Scientist: The target is a bacterial addiction module toxin of the HicA family: MTRLPRVTGKDVLRALKRLDFQVDHIEGSHHYLRRRGGGRLVTVPVHAGETLTPKTLKTILDQAELSVDELREIFRAKKGRTRAEQEQ

The starting design is an antibody Fv: VH: QVQLVESGGGVVRPGRSLRLSCAASGFTVGNSHMNWVRQAPGKGLEWVAYIHGLIPKIYYRDSVKGRFTISRDDSKNTLYLQMNSLRTEDTAVYYCARYLSFDDDPEDDEDDEDVWGLGTTVTVSS VL: DIVMTQSPLSLSVTPGEPASISCRSSQSVMLRSGDSTLDWYLQKPGHSPQLLIYLATNRASGVPDRFSGSGSGTEYTLKISRVEAEDVGVYYCMQTNEWPFTFGQGTKLEIK

The two are predicted to dock like this:
Amino acid sequence: MTRLPRVTGKDVLRALKRLDFQVDHIEGSHHYLRRRGGGRLVTVPVHAGETLTPKTLKTILDQAELSVDELREIFRAKKGRTRAEQEQ
Amino acid sequence: QVQLVESGGGVVRPGRSLRLSCAASGFTVGNSHMNWVRQAPGKGLEWVAYIHGLIPKIYYRDSVKGRFTISRDDSKNTLYLQMNSLRTEDTAVYYCARYLSFDDDPEDDEDDEDVWGLGTTVTVSS
Amino acid sequence: DIVMTQSPLSLSVTPGEPASISCRSSQSVMLRSGDSTLDWYLQKPGHSPQLLIYLATNRASGVPDRFSGSGSGTEYTLKISRVEAEDVGVYYCMQTNEWPFTFGQGTKLEIK
Repeated sequence: MTRLPRVTGKDVLRALKRLDFQVDHIEGSHHYLRRRGGGRLVTVPVHAGETLTPKTLKTILDQAELSVDELREIFRAKKGRTRAEQEQ
Repeated sequence: QVQLVESGGGVVRPGRSLRLSCAASGFTVGNSHMNWVRQAPGKGLEWVAYIHGLIPKIYYRDSVKGRFTISRDDSKNTLYLQMNSLRTEDTAVYYCARYLSFDDDPEDDEDDEDVWGLGTTVTVSS
Repeated sequence: DIVMTQSPLSLSVTPGEPASISCRSSQSVMLRSGDSTLDWYLQKPGHSPQLLIYLATNRASGVPDRFSGSGSGTEYTLKISRVEAEDVGVYYCMQTNEWPFTFGQGTKLEIK
């Protein structure tokens, strides 16, 4: 298993939304997301500026059915626009 | 200009195959959530297949599972629908589409919009 | 599958008059937040579909403010406050709450 990245809850929210997860509801600092079309809820704690613990990040990945490598790919990838799209 | 152009439609007999292509310009298919939607003559819209932009999660309507395969080639910025064992019920105009993103990144949200191709016609008849 | 049922299936409206289209789902398409995973599309004659309303109430980019969406749970409505000639076409609701995504049958809007 590759080493877990150091990311915040907000970073993970952004990554999951890029995978077409929707925020189902929020309770306090906990954001509950579901995959579009249904699936297991993913719980992401969001605290300003705080990185997630490795245990919490592993739980999120399990709930989201994502590997560490898949998560890293989401962070590396640009959004659905290219430089050419932006110049038009 | 953001644009999708389908091709590969035609007239075939039941049991045959066709491969639809959807060439994208103005955005990257591999970073987008892409769909095929069809419309039988004189009928309404019917969702067919979906592919996640970054992770290969794929969903199909039940009536096409095992017969149709959605895929993409990122080097050609093109979405595909391989349609095997075609039936008369598959007769339709096929659209490729990018649905509106739900990403809350302000930079991306300003430019996000749905995009549909003009469609390509598939006719399955004996 | 969630069945989406539209009414009426056909509308004939005098220019400048309001129009209202209903969409009922066989089960709730609402998130716990109160947002609904229901979108509205317009397909103008000879064209591909275009998004009008997403998450039941939000107008897509470039959609005039005479279009509005409302509803919750299993009951949703698209309203056009003053119908114009360019509004002619077939209107569809679509749910994305669960796979497979499903559309209503469509409502054809014509100008009288």

How does it sit on the toxin?

Colleague: Binder residues here are marked HC for heavy chain or LC for light chain, unmarked ones are the target's, and numbering is sequential along each chain. The HC loops cover Leu19, Asp20 and Ile74 and bring acidic side chains to Arg14, Lys17 and Lys79. The LC loops meet the strand around Asp24 and the stretch from Arg34 to Gly38. All structures and binding effects are model predictions, so experiments might show something different.

Scientist: Does glutamine in place of HC Asn31 leave affinity intact?

Colleague: Yes, predicted affinity is about the same. Both amides hydrogen-bond from CDR-H1 to the backbone of Lys78, so the extra length seems to add little. The starting design stays.

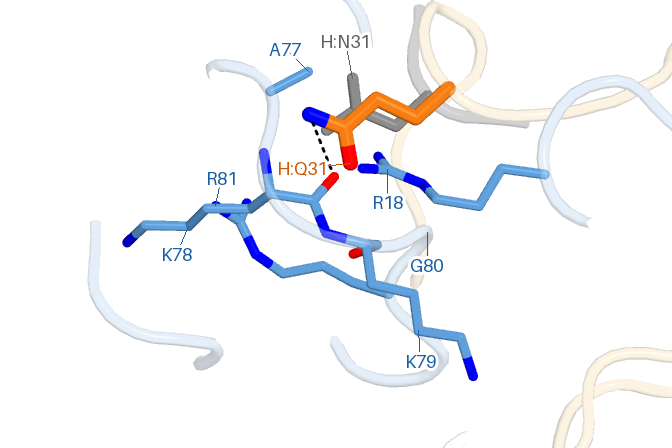
Glutamine (orange) in place of HC Asn31 (gray), with target residues in blue, including Lys78, Lys79 and Gly80. The close-ups each come from a single predicted structure, whose polar contacts are dashed; the discussion ignores those that don't recur across predictions.

Scientist: Would leucine in place of LC Thr37 be a step backward?

Colleague: No, a predicted step forward. Threonine in this CDR-L1 position only grazes Gln22, whereas leucine rests against it. The longer nonpolar side chain probably closes a small gap. This variant becomes the best design so far.

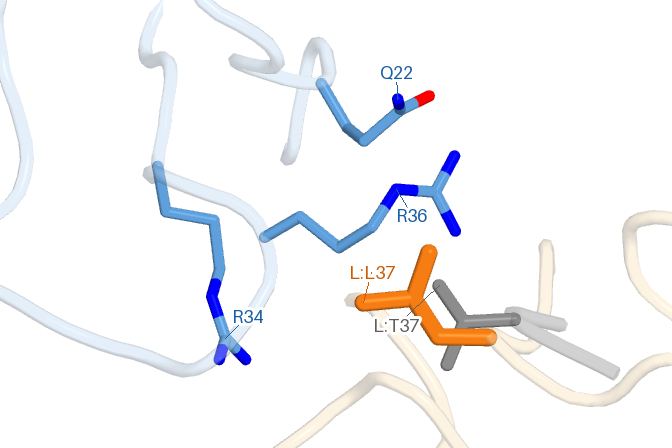
Leucine in place of LC Thr37, with target Gln22, Arg34 and Arg36.

Scientist: Is tyrosine in place of HC Asp104 better, worse or the same as the best design so far?

Colleague: Worse, by prediction. The CDR-H3 aspartate forms a salt bridge with Lys17, while tyrosine finds no lasting contact. The lost charge need not be the cause, since the bulky ring may simply fit poorly here. Aspartate stays.

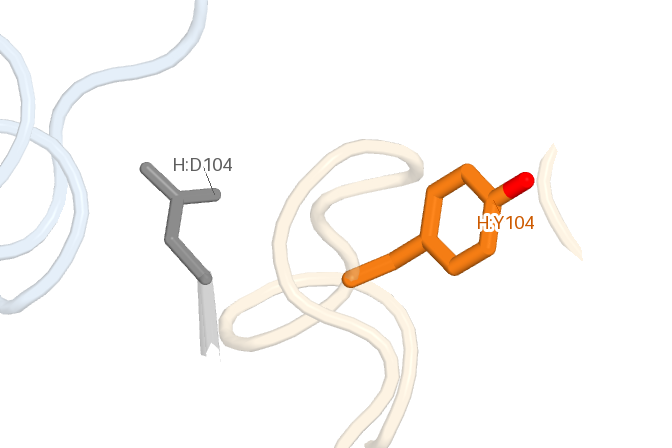
Tyrosine in place of HC Asp104, with the old binder laid onto the new pose.

Scientist: So if I introduce serine in place of LC Phe101, does binding go down?

Colleague: Yes, predicted binding drops sharply. The phenylalanine in CDR-L3 lies against Arg36, and serine keeps no steady hold on the target. An aromatic ring offers arginine a broad surface that a small hydroxyl side chain presumably cannot replace.

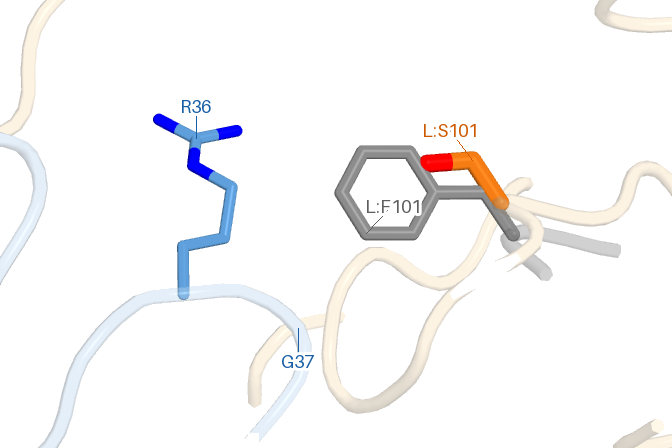
Serine in place of LC Phe101, with target Arg36 and Gly37.

Scientist: Does tryptophan in place of LC Phe101 preserve affinity?

Colleague: No, computed affinity drops. Tryptophan still lies against Arg36, so the contacts don't explain the loss. The site may suit a ring of phenylalanine's size, and phenylalanine stays.

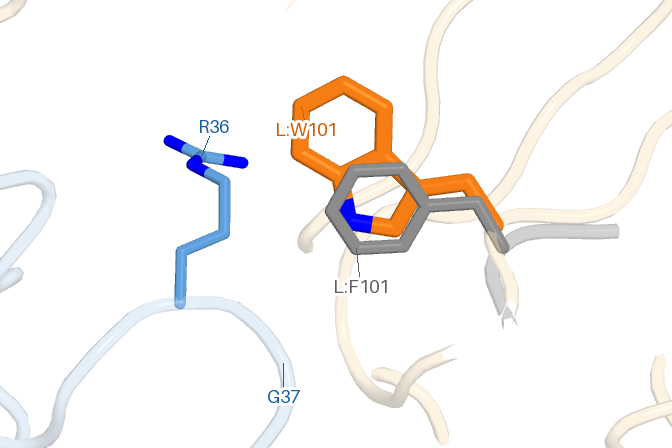
Tryptophan in place of LC Phe101, with target Arg36 and Gly37.

Scientist: Would glutamate in place of LC Asn97 set the binder back?

Colleague: Yes, modelled binding worsens. This CDR-L3 asparagine hydrogen-bonds to Arg34 through both backbone and side chain. Glutamate trades those bonds for a salt bridge, keeping the backbone bond with Gly38. Pairing the charges apparently fails to repay what is lost, so the mutation is dropped.

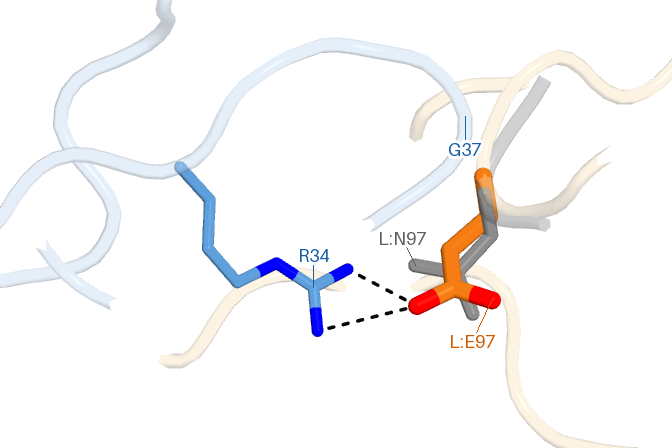
Glutamate in place of LC Asn97, with target Arg34 and Gly37.

Scientist: Is proline in place of HC Tyr50 better, worse or the same for binding?

Colleague: About the same, as predicted. In the best design so far, this CDR-H2 tyrosine only brushes Asp20, and proline has no stable contact. HC His33 switches from packing against Asp20 to hydrogen-bonding with it, LC Phe101 gains contact with Gly37, and HC Lys57 no longer crowds the like-charged Arg35. These shifts may cover a small loss. Tyrosine stays.

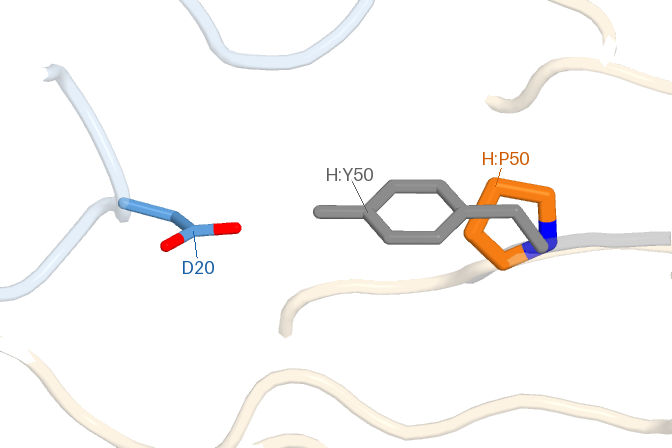
Proline in place of HC Tyr50, with target Asp20.

Scientist: If I put serine in place of LC Arg32, does binding go down?

Colleague: Yes, it is predicted to drop. Serine keeps this CDR-L1 position against Asp24 and His25 and adds a hydrogen bond to Asp24. However, the hydrogen bond to His25 and salt bridge with Glu27 disappear, as does the contact of LC Leu37 with Gln22. Arginine's reach and charge probably suit this strand, and it stays.

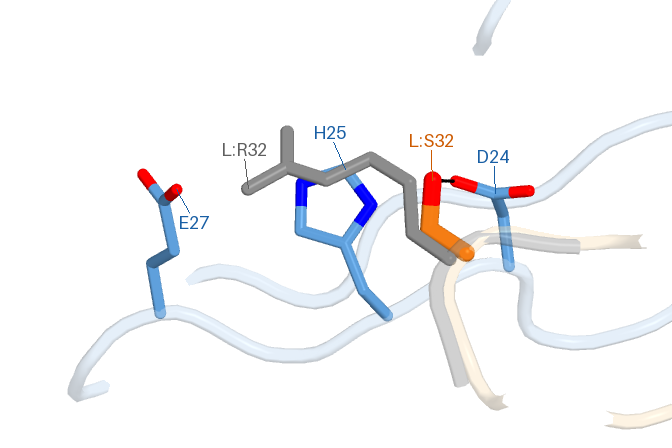
Serine in place of LC Arg32, with target Asp24, His25 and Glu27.

Scientist: Does phenylalanine in place of HC His33 leave affinity intact?

Colleague: Yes, expected affinity holds. Histidine in CDR-H1 touches Asp20, and phenylalanine extends that contact to Arg18 and Leu19. Meanwhile, Arg36 gains a hydrogen bond from the HC Leu100 backbone and loses one from LC Thr96. The wider footprint brings no clear benefit, so histidine remains.

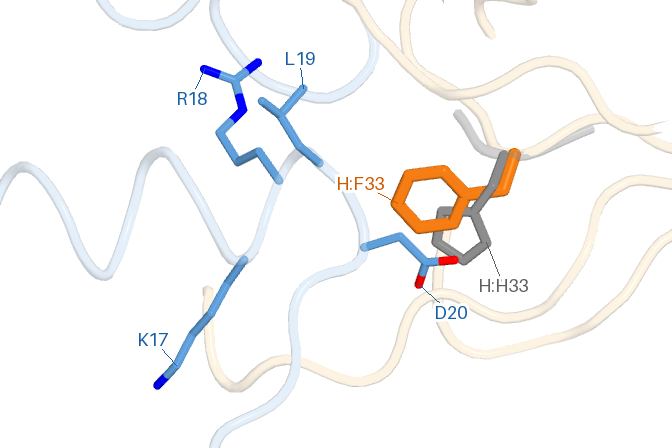
Phenylalanine in place of HC His33, with target Arg18, Leu19 and Asp20.

Scientist: Would histidine in place of LC Asn97 be a step backward?

Colleague: No, the prediction is more like standing still. Histidine keeps the backbone bonds to Arg34 and Gly38 and replaces the side-chain hydrogen bond to Arg34 with packing, while LC Leu37 slips off Gln22. It looks like an even exchange and is not carried forward.

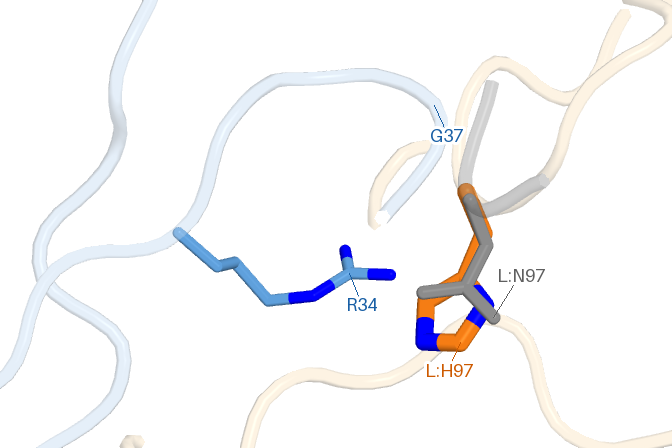
Histidine in place of LC Asn97, with target Arg34 and Gly37.

Scientist: Is tryptophan in place of LC Asn97 better, worse or the same as the best design so far?

Colleague: Better, in the predictions. Tryptophan also swaps the side-chain hydrogen bond for packing against Arg34 and keeps both backbone bonds, but adds another with Gly37. Elsewhere, the HC Leu100 backbone replaces LC Thr96 as a hydrogen-bond partner of Arg36, and LC Leu37 leaves Gln22. The larger ring plausibly covers arginine better than histidine does. This mutation is carried forward.

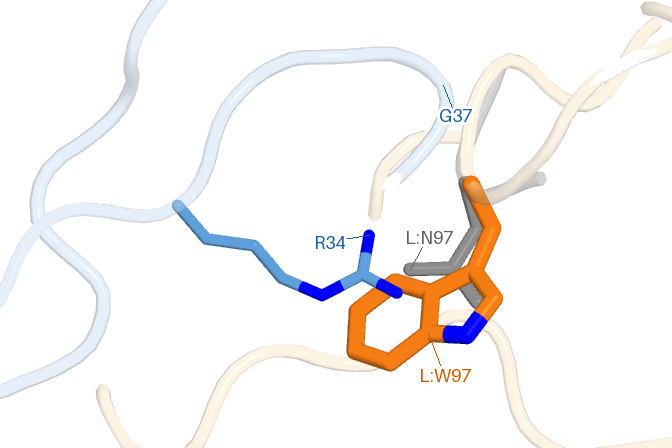
Tryptophan in place of LC Asn97, with target Arg34 and Gly37.

Scientist: So with aspartate in place of HC Glu107, does binding go down?

Colleague: No, computed binding holds steady. Neither acid makes a lasting target contact from this CDR-H3 position, and the charge is unchanged. Glutamate stays.

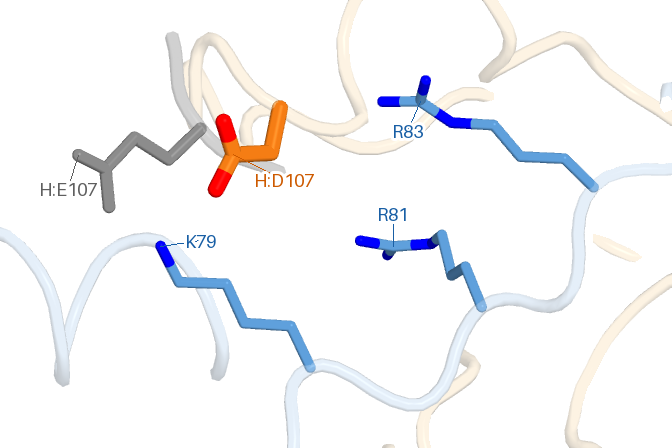
Aspartate in place of HC Glu107, with target Lys79, Arg81 and Arg83.

Scientist: Does histidine in place of LC Trp99 leave affinity intact?

Colleague: Yes, predicted affinity is intact. Both residues sit against Gly37 from CDR-L3 and pair with it backbone to backbone, which may matter more than ring size. Histidine adds a side-chain hydrogen bond to the Gly37 backbone without a clear gain, so tryptophan remains.

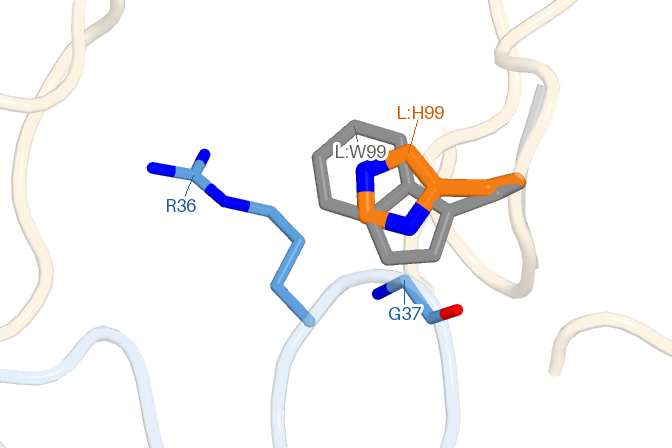
Histidine in place of LC Trp99, with target Arg36 and Gly37.

Scientist: Would glutamate in place of HC Asp109 be a step backward?

Colleague: No, modelled binding stands about still. This CDR-H3 side chain has no regular partner on the target at either length. Aspartate stays.

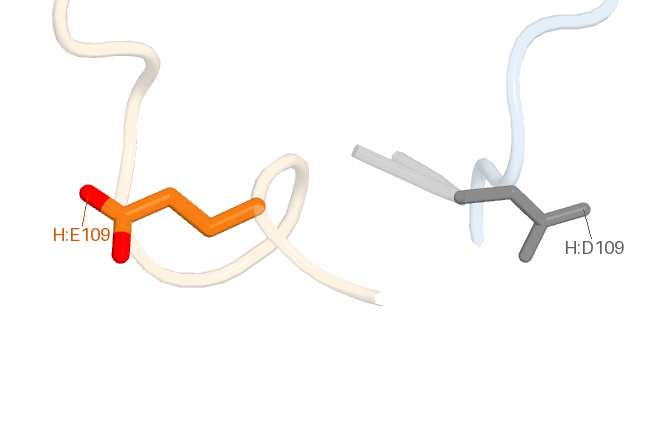
Glutamate in place of HC Asp109, with the old binder laid onto the new pose.

Scientist: Is glutamate in place of HC His52 better, worse or the same for binding?

Colleague: It is predicted to be better. Histidine in CDR-H2 only leans on Leu19. Glutamate keeps that contact, packs against Asp20, hydrogen-bonds to its backbone and forms a salt bridge with Arg35. HC Leu54 also reaches Leu19 and HC Ile55 reaches Glu73, though LC Leu31 leaves Arg34. An acid likely suits this spot because it can engage both the backbone and the arginine. This is now the best design so far.

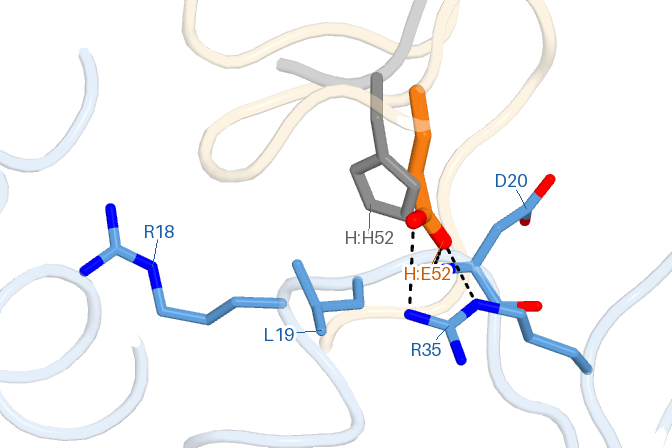
Glutamate in place of HC His52, with target Leu19, Asp20 and Arg35.

Scientist: If I introduce serine in place of HC Asp104, does binding go down?

Colleague: No, it is expected to hold steady. Serine gives up the salt bridge but still touches Lys17, while HC Asp108 pairs with Lys79 and HC Lys57 settles against Glu65. Set beside the tyrosine variant, this suggests that a small residue able to stay by Lys17 matters more than the charge. Aspartate is retained.

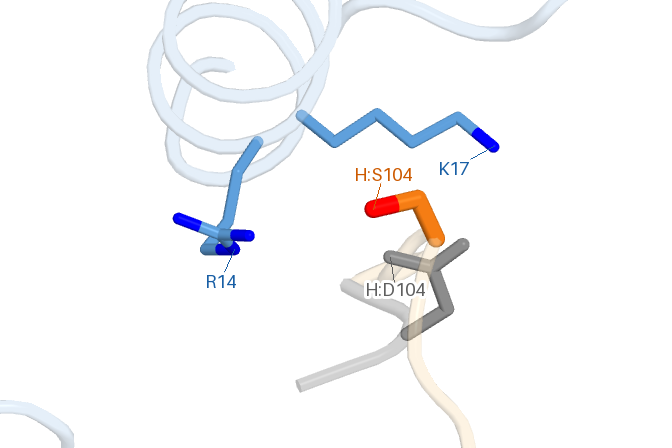
Serine in place of HC Asp104, with target Arg14 and Lys17.

Scientist: Does arginine in place of HC His33 leave affinity intact?

Colleague: No, predicted affinity drops. Histidine now rests on Leu19 and Asp20. Arginine leaves Leu19, forms a salt bridge with Asp20 and bonds to the Arg18 backbone, and HC Asp108, LC Leu31 and LC Leu37 gain contacts too. But HC Tyr50 and HC Glu52 lose their hydrogen bonds to Asp20, and the glutamate its packing there. Arginine seems to displace better partners, so histidine stays.

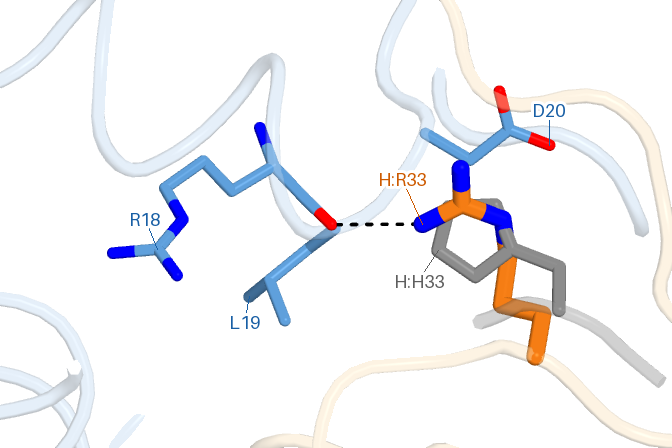
Arginine in place of HC His33, with target Arg18, Leu19 and Asp20.

Scientist: Would glutamate in place of HC Gly26 be a step backward?

Colleague: No, predicted binding hardly moves. Glycine at this CDR-H1 position has no firm contact. Glutamate bonds to Arg81 through its own backbone but forms no salt bridge, so its charge seems to add little. Glycine remains.

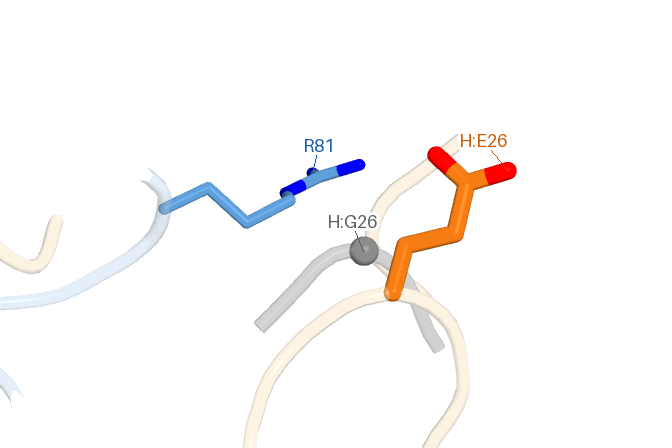
Glutamate in place of HC Gly26, with target Arg81.

Scientist: Which design is best overall?

Colleague: The one with leucine in place of LC Thr37, tryptophan in place of LC Asn97 and glutamate in place of HC His52. It is predicted to bind far better than the start, and its interface is modelled with confidence. Its sequence is: VH: QVQLVESGGGVVRPGRSLRLSCAASGFTVGNSHMNWVRQAPGKGLEWVAYIEGLIPKIYYRDSVKGRFTISRDDSKNTLYLQMNSLRTEDTAVYYCARYLSFDDDPEDDEDDEDVWGLGTTVTVSS VL: DIVMTQSPLSLSVTPGEPASISCRSSQSVMLRSGDSLLDWYLQKPGHSPQLLIYLATNRASGVPDRFSGSGSGTEYTLKISRVEAEDVGVYYCMQTWEWPFTFGQGTKLEIK

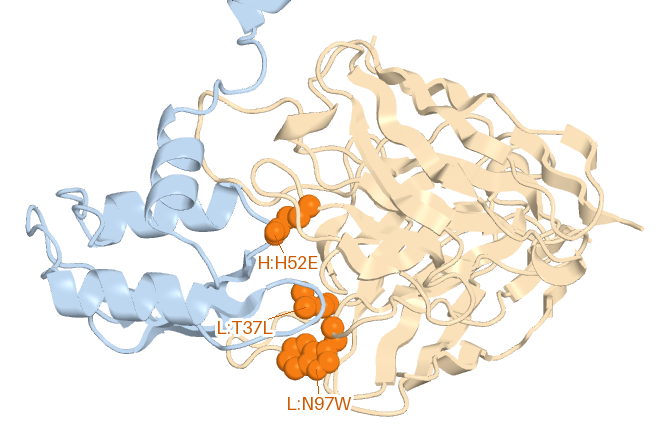
The whole final complex, with the target pale blue, the binder pale orange and the side chains that differ from the start as orange spheres.

Scientist: What does this target want from a binder?

Colleague: The predictions favor aromatic rings against its arginines, with tryptophan at LC 97 on Arg34 and phenylalanine at LC 101 on Arg36, alongside backbone bonds from CDR-L3 to Gly37 and Gly38. They also favor glutamate at HC 52 by Arg35 and the Asp20 backbone, leucine at LC 37 near Gln22, and arginine at LC 32 along Asp24 and His25. HC 104 does well with a small polar side chain by Lys17, and HC 33 accepts histidine or phenylalanine. The mutations tried at HC 26, 31, 50, 107 and 109 and at LC 99 make little difference.

The predictions argue against serine or tryptophan at LC 101, serine at LC 32 and tyrosine at HC 104. They also disfavor glutamate at LC 97 and arginine at HC 33, where a new salt bridge comes at the cost of existing hydrogen bonds. Added charge fares best where the residue also keeps the contacts it already has.